The target is a bacterial thiamine-binding protein domain-containing protein, possibly a single domain of it. Its site is a face of beta strands and neighboring loops, against which an 85-residue minibinder lays its second and third helices.

Target sequence: MTDQVIAEIQVAPSPPGTPDDPHAFVEAAIRVIQASGLRSEVGALGTTLEGDADTVWATLRAAHDAMIAAGAKAGISHVKIASVDRTMDSLTHKFR

Starting binder: SYEKMQETLDELFRELKELRERVKGDEGLLWMADIYIFLADQIQEAADEAREKGDKLLAAEVEQHLAETKAYVKWYRGQVEEALS

Predicted structure:
């Protein structure tokens, strides 16, 4: 049994930034994930991260809080979380 | 298909713009409309990239996010209807 998880978070602050930096609040959330030390990838429609479950959950919380702390008046975060199963990883690899 | 994906996006934008007009006098509902418009804009940008590059993995990701966003907007429409009743 692994306590490893993979997650995707899509943050959507309102507003997404300031006139001088139009995506500043989005970027604040992404920087938290990138500074976490977890393996992560910024994608077109969200950021994936993976690692120890406690660390991933803490990082997701911090990313959401960061967009609000940076100045967003409101915001929604969509989070998907999967517990990693070595059997599922093995099955996926076989089909490649 | 990209044509179906674009049709769905066009419908989503029309719905969100309609909802935004209906809630102009309610700041809390207005920021939700603006959030979903922002998300729809991101999906449109990713859809354009997927089409231009023939990126089937990105196209599948776009379809998933589009379906999810439609579901959230359906819930949001329910909130708007409740507030205006």

At the start, binder helix 2 stretches across the site from target Ala74 and Ile76, past Ala12, to Leu45. Helix 3 meets target Leu45, His78 and Lys80. Every structure and every effect on binding here is a computed judgment of the interface, with nothing measured. Each trial mutates the parent, meaning the best design so far.

Trial 1 makes H65F in helix 3, where the histidine rests on target Leu45. Calculations indicate that the mutation disfavors complex formation. The variant cannot be placed reliably on the target, so its contacts are unknown. A purely hydrophobic ring may be a poor match for nearby target Glu8, Gln10 and Lys80.

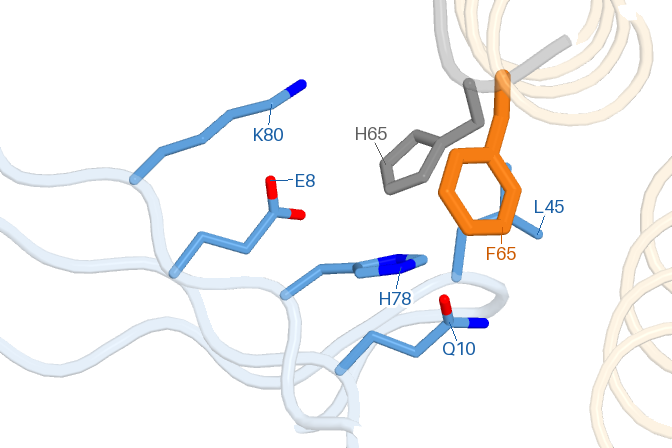
H65F beside target Glu8, Gln10, Leu45 and Lys80, with the old side chain gray, the new one orange and target residues blue. In every panel, a dashed line is a polar contact in that particular model; the description keeps to bonds found in a majority of the models.

Trial 2 introduces W31H in helix 2, replacing a tryptophan that leans on target Ala74. With this mutation, predicted binding gets better, and the variant becomes the parent. His31 keeps that contact, adds packing against target Ser14 and Lys73, and hydrogen-bonds to Ser14. The smaller, polar ring probably suits this partly polar edge because it can both pack and bond.

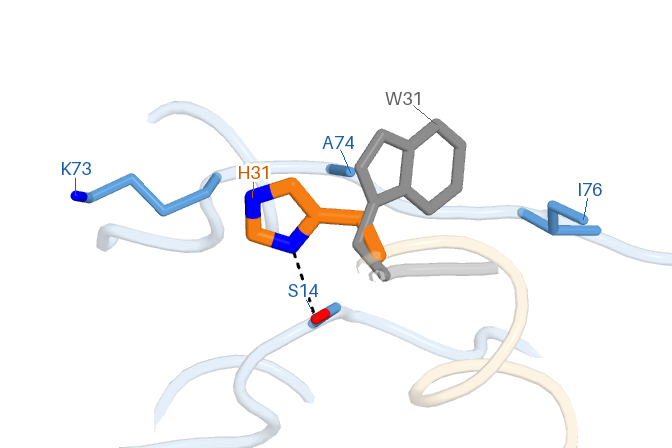
W31H with target Ser14, Lys73, Ala74 and Ile76.

Trial 3 tests L39K/Q42M in helix 2. Leu39 lies against target Gln10 and Ala12, while Gln42 only grazes target His23 and Leu45. Against the parent, the variant loses on predicted affinity. Lys39 hydrogen-bonds to target Gln10 and contacts Ala12 and His78, and Met42 remains peripheral. Partly burying a charge may cost more than the new bond returns, though neither mutation is tested alone.

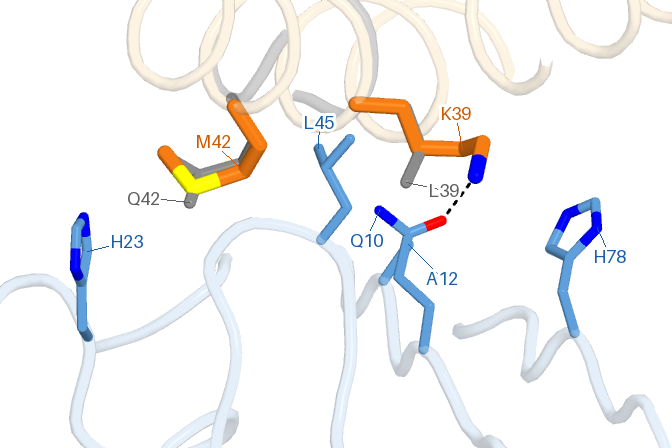
L39K/Q42M among target Gln10, Ala12, His23, Leu45 and His78.

Trial 4, H31A, removes the ring that engages target Ser14, Lys73 and Ala74. Bearing this mutation, the binder is expected to bind less strongly. Ala31 makes no hydrogen bond and scarcely reaches target Ser14 and Ala74, and binder Met32 comes off target Ile76. This suggests that histidine contributes through its own contacts, beyond simply being smaller than tryptophan.

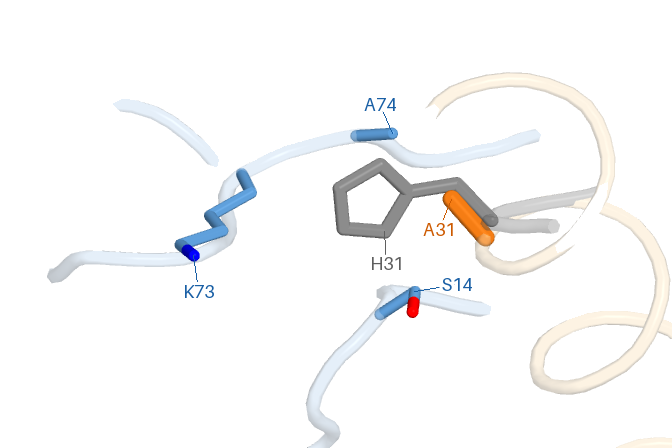
H31A facing target Ser14, Lys73 and Ala74.

Trial 5, H31D/E61T, changes the same histidine along with helix 3's Glu61, which sits on target Leu45 near the like-charged Glu8. Calculations indicate that the pair disfavors complex formation. Asp31 still touches target Ala74, and both it and binder Glu27 form salt bridges to target Lys73. However, the bond to target Ser14 disappears, Thr61 only skims Leu45, and binder Met32 leaves target Ile76. The new charge pairs apparently do not repay these losses.

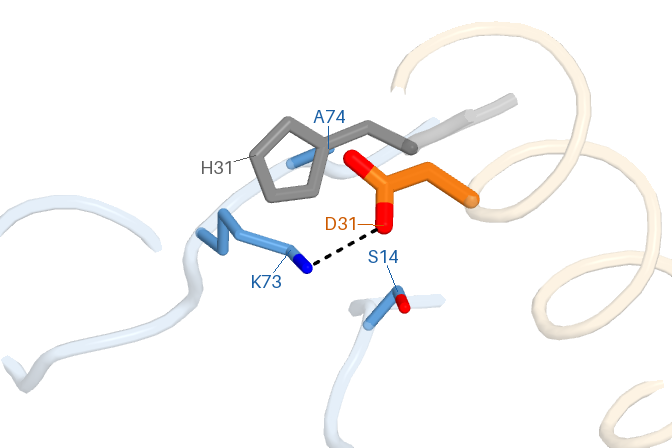
H31D near target Ser14, Lys73 and Ala74.

Trial 6 shortens two side chains with I43V/E61D. Ile43, in helix 2, brushes target Leu45, which Glu61 contacts more fully. Here, modelled binding stays about where it was, and the parent is kept. Val43 still brushes the leucine, while Asp61 loses its packing and remains near target Glu8. The packing from position 61 therefore seems to matter little in this parent.

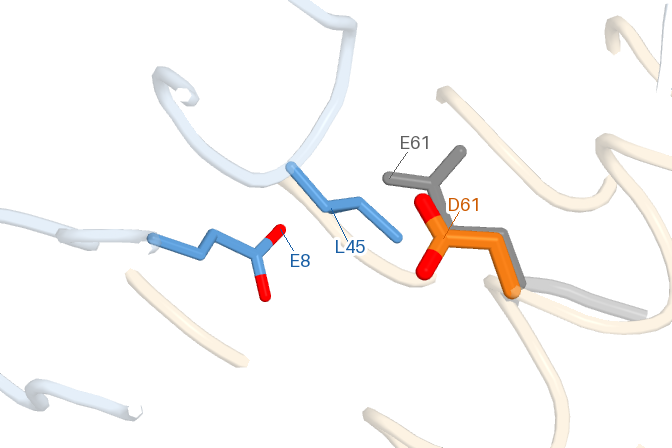
E61D with target Glu8 and Leu45.

Trial 7 applies I35S/Q42R to helix 2. Ile35 covers target Ser14, Ala74, Gly75 and Ile76, and Gln42 lies at the fringe of target His23 and Leu45. The variant wins on predicted affinity, and both mutations are carried forward. Ser35 hydrogen-bonds to the backbone of target Ala12 and nestles against Ala12 and Ile76, although binder Met32 loses its contact with the latter. Arg42 only grazes target Gln10, His23 and Leu45. The backbone bond may compensate for the reduced packing, but the gain cannot be assigned to either mutation.

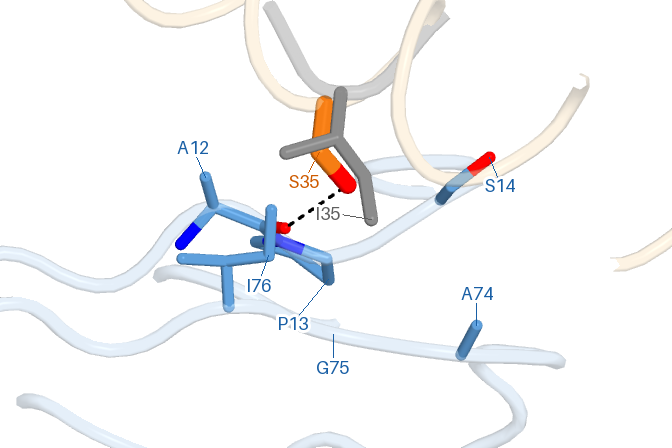
I35S between target Ala12 to Ser14 and Ala74 to Ile76.

Trial 8 makes L30Y/S35I in helix 2. Leu30 has no persistent target contact, while Ser35 holds the backbone of target Ala12. With these mutations, the binder is predicted to bind less strongly. Tyr30 also finds no partner. Ile35 trades the backbone bond for broader packing, as binder Asp34 bonds to target Ser14 and binder Phe38 reaches target Pro13. The contacts do not settle which mutation is responsible.

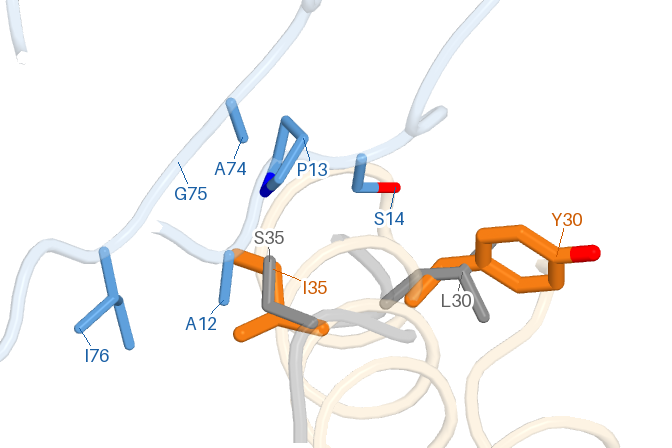
L30Y/S35I with target Ala12, Pro13, Ser14 and Ile76.

Trial 9 brings L57Y/H65K to helix 3. Leu57 makes no lasting contact, and in this parent His65 hydrogen-bonds to target Gln10 and rests on Leu45. Calculations indicate that the pair favors complex formation, making this the new parent. Tyr57 stays off the interface. Lys65 retains the leucine contact and forms a salt bridge with target Glu8, despite the nearby target Lys80. Binder Met32 and Ile43 also settle onto target Ile76 and Leu45, respectively. Lysine is the likelier contributor, since it can pack with its stem and pair with its tip, but it is not isolated here.

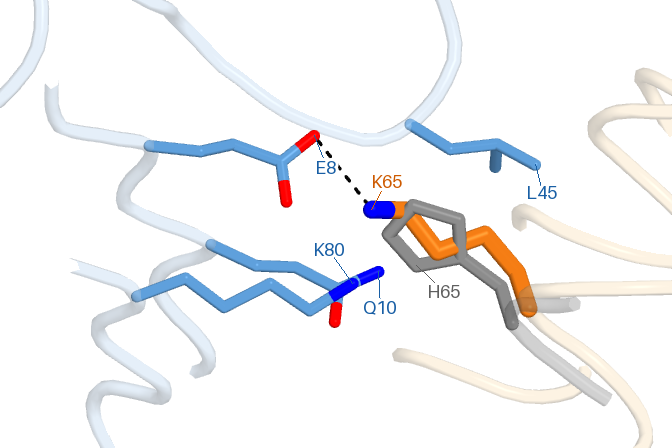
H65K among target Glu8, Gln10, Leu45 and Lys80.

Trial 10, I43M/E61P, replaces two residues that now both press on target Leu45. For this pair, predicted binding gets worse. Neither replacement does more than skim the leucine, and binder Met32 loses target Ile76. Binder Val62 does reach Leu45, and Lys65 bonds to that leucine's backbone and to target Gln10. Proline removes a like-charge pairing, but it lacks a backbone amide hydrogen and may distort helix 3.

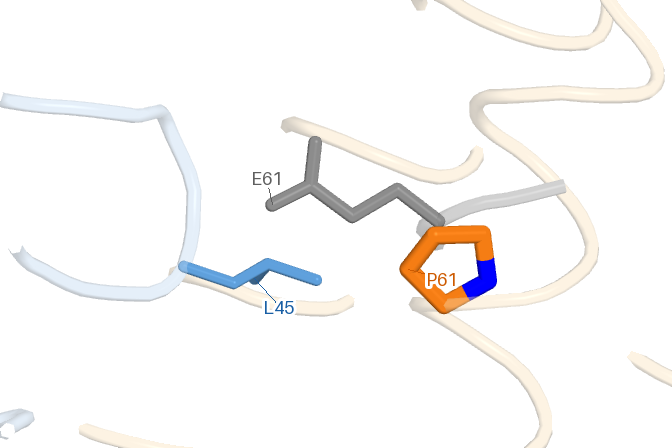
E61P beside target Leu45.

Trial 11 tests M32E/K65A. Met32, in helix 2, touches target Ile76, while Lys65 pairs with target Glu8 and lies along Leu45. Against the parent, the variant loses heavily on computed affinity. Glu32 has no stable contact, Ala65 hardly reaches the leucine, and binder Ile43 slips off it too. The backbone of binder His31 gains a bond to target Ser14. Losing a salt bridge together with packing at both ends of the site plausibly explains the large drop.

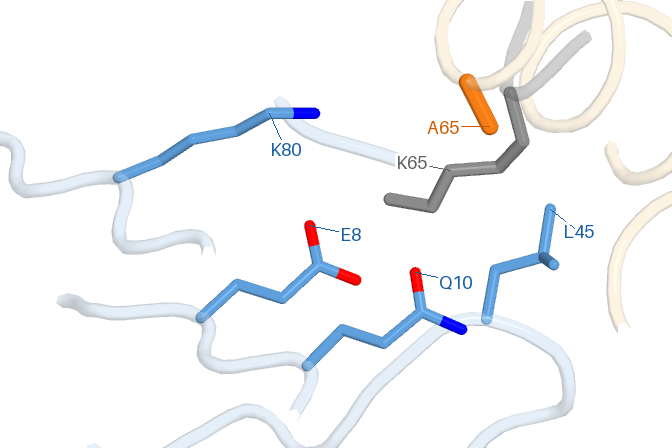
K65A with target Glu8, Gln10, Leu45 and Lys80.

Trial 12, Q64Y/E68T, alters helix 3 opposite target Lys80, which Gln64 grazes and Glu68 holds in a salt bridge. So mutated, the binder is expected to bind less strongly. Tyr64 lies against the lysine, but Thr68 has no steady partner. Binder Met32 and Ile43 lose their packing, although Lys65 gains hydrogen bonds. An aromatic contact seems a poor substitute for an acid that balances target Lys80.

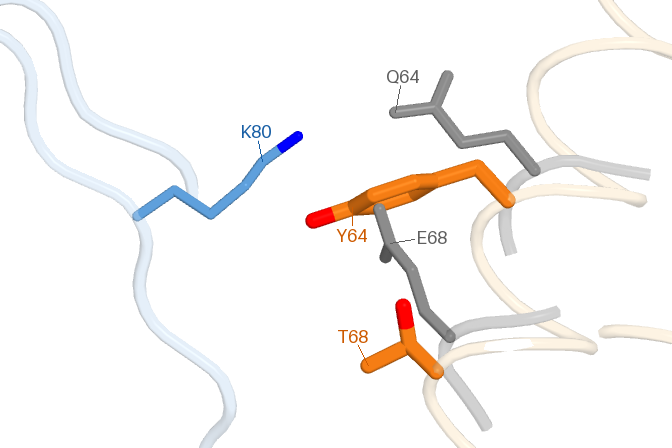
Q64Y/E68T opposite target Lys80.

Trial 13 makes D34E/Y72H. Asp34, in helix 2, lightly touches target Ser14, and Tyr72, in helix 3, leans on target His78. Calculations indicate that the pair is roughly neutral toward complex formation, so the parent stays. Glu34 hydrogen-bonds to the serine and His72 preserves the ring contact, while binder Ile43 loses its packing against target Leu45. Small gains and losses may cancel.

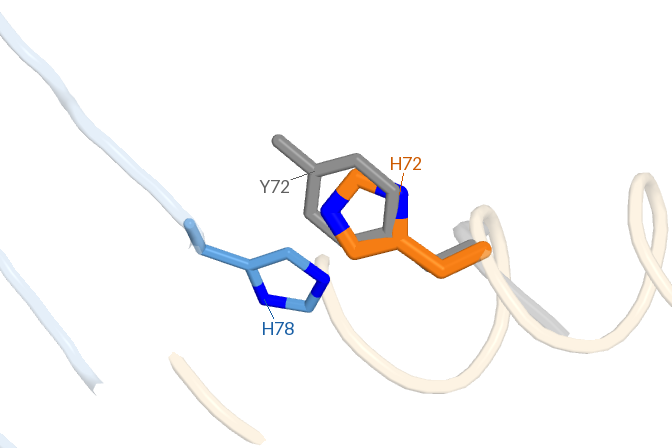
Y72H against target His78.

Trial 14, S35L/Y72Q, replaces the serine bonded to target Ala12 and the tyrosine on target His78. In this case, predicted binding gets far worse. Leu35 contacts target Ala12, Gly75 and Ile76 without the backbone bond. Gln72 both touches and hydrogen-bonds to the histidine, but binder Met32 and Ile43 lose their packing. Leucine's shape may fit poorly so close to the target backbone, or the ring at position 72 may be missed, or both.

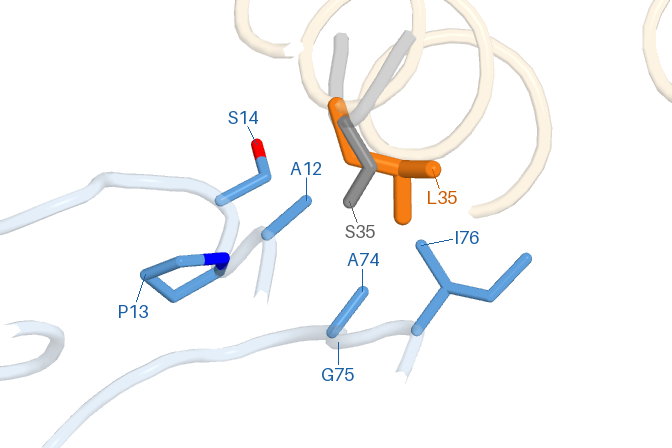
S35L with target Ala12, Ser14, Gly75 and Ile76.

Trial 15 makes S35I alone, again replacing the serine that meets target Ala12 and Ile76. The variant roughly ties the parent on predicted affinity and is not adopted. Ile35 spreads over target Ala12, Ser14, Ala74, Gly75 and Ile76, while binder Tyr36 loses its contact with Ile76. Broad packing and the backbone bond appear interchangeable here. That hints at roles for Q42R in trial 7 and L30Y in trial 8, though the parents differ and neither residue's contacts explain an effect.

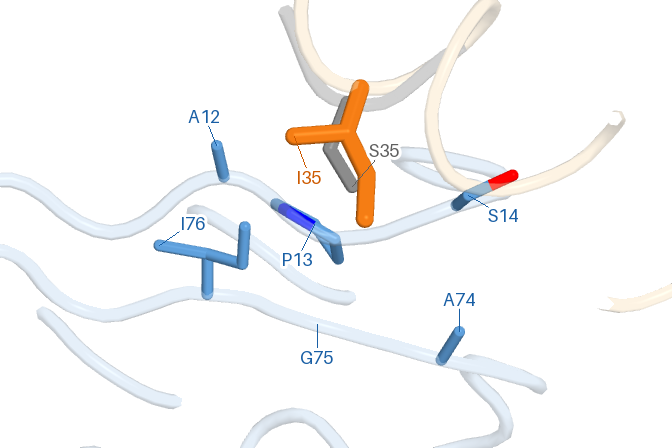
S35I with target Ala12, Ser14, Ala74, Gly75 and Ile76.

Trial 16 tests L39N/Y72L, where Leu39 covers target Gln10 and Ala12, and Tyr72 meets target His78. Bearing these mutations, the binder is predicted to bind less strongly. Asn39 only skims target Gln10, Val11 and Ala12. Leu72 keeps the histidine contact, while binder Met32 and Ile43 lose their packing. As in trial 3, a polar residue at position 39 is a plausible cause, although the missing aromatic ring could share the blame.

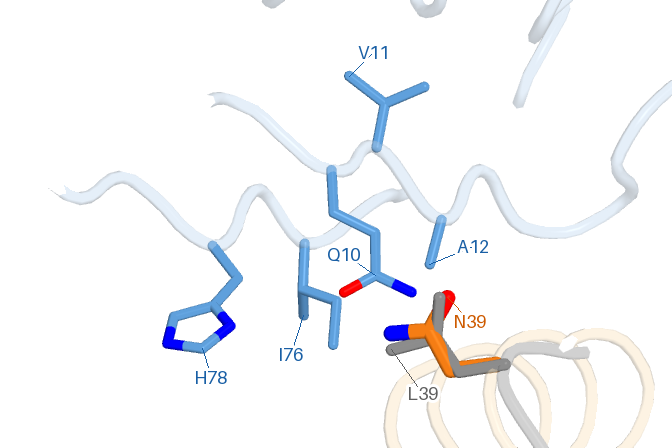
L39N over target Gln10, Val11, Ala12, Ile76 and His78.

The best design overall comes from trial 9 and carries W31H/I35S/Q42R/L57Y/H65K. It is predicted to bind far better than the start, with a confidently modelled interface.

Final binder: SYEKMQETLDELFRELKELRERVKGDEGLLHMADSYIFLADRIQEAADEAREKGDKYLAAEVEQKLAETKAYVKWYRGQVEEALS

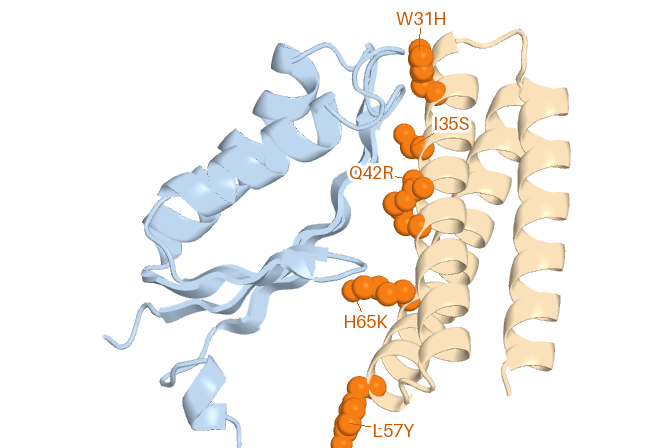
The whole final complex, with the target pale blue, the binder pale orange and side chains that differ from the start as orange spheres.

For this target, the predictions favor a hydrophobic center bordered by matched polar groups. On binder helix 2, they favor histidine at 31 to engage target Ser14, and serine or isoleucine at 35. Leu39 covers target Gln10 and Ala12, Met32 reaches target Ile76, and Ile43 meets target Leu45. Binder Tyr36, Phe38 and Ala46 add packing but are never varied. On helix 3, the preference is for lysine at 65 facing target Glu8, an acid at 68 facing target Lys80, and probably a ring at 72 against target His78. Binder Arg42 and Tyr57 are retained without a clear structural role.

The predictions disfavor alanine at binder position 31 and phenylalanine at 65. On the weaker evidence of paired mutations, they also argue against acids at 31 or 32, leucine at 35, polar residues at 39, proline at 61, and giving up either salt bridge on helix 3.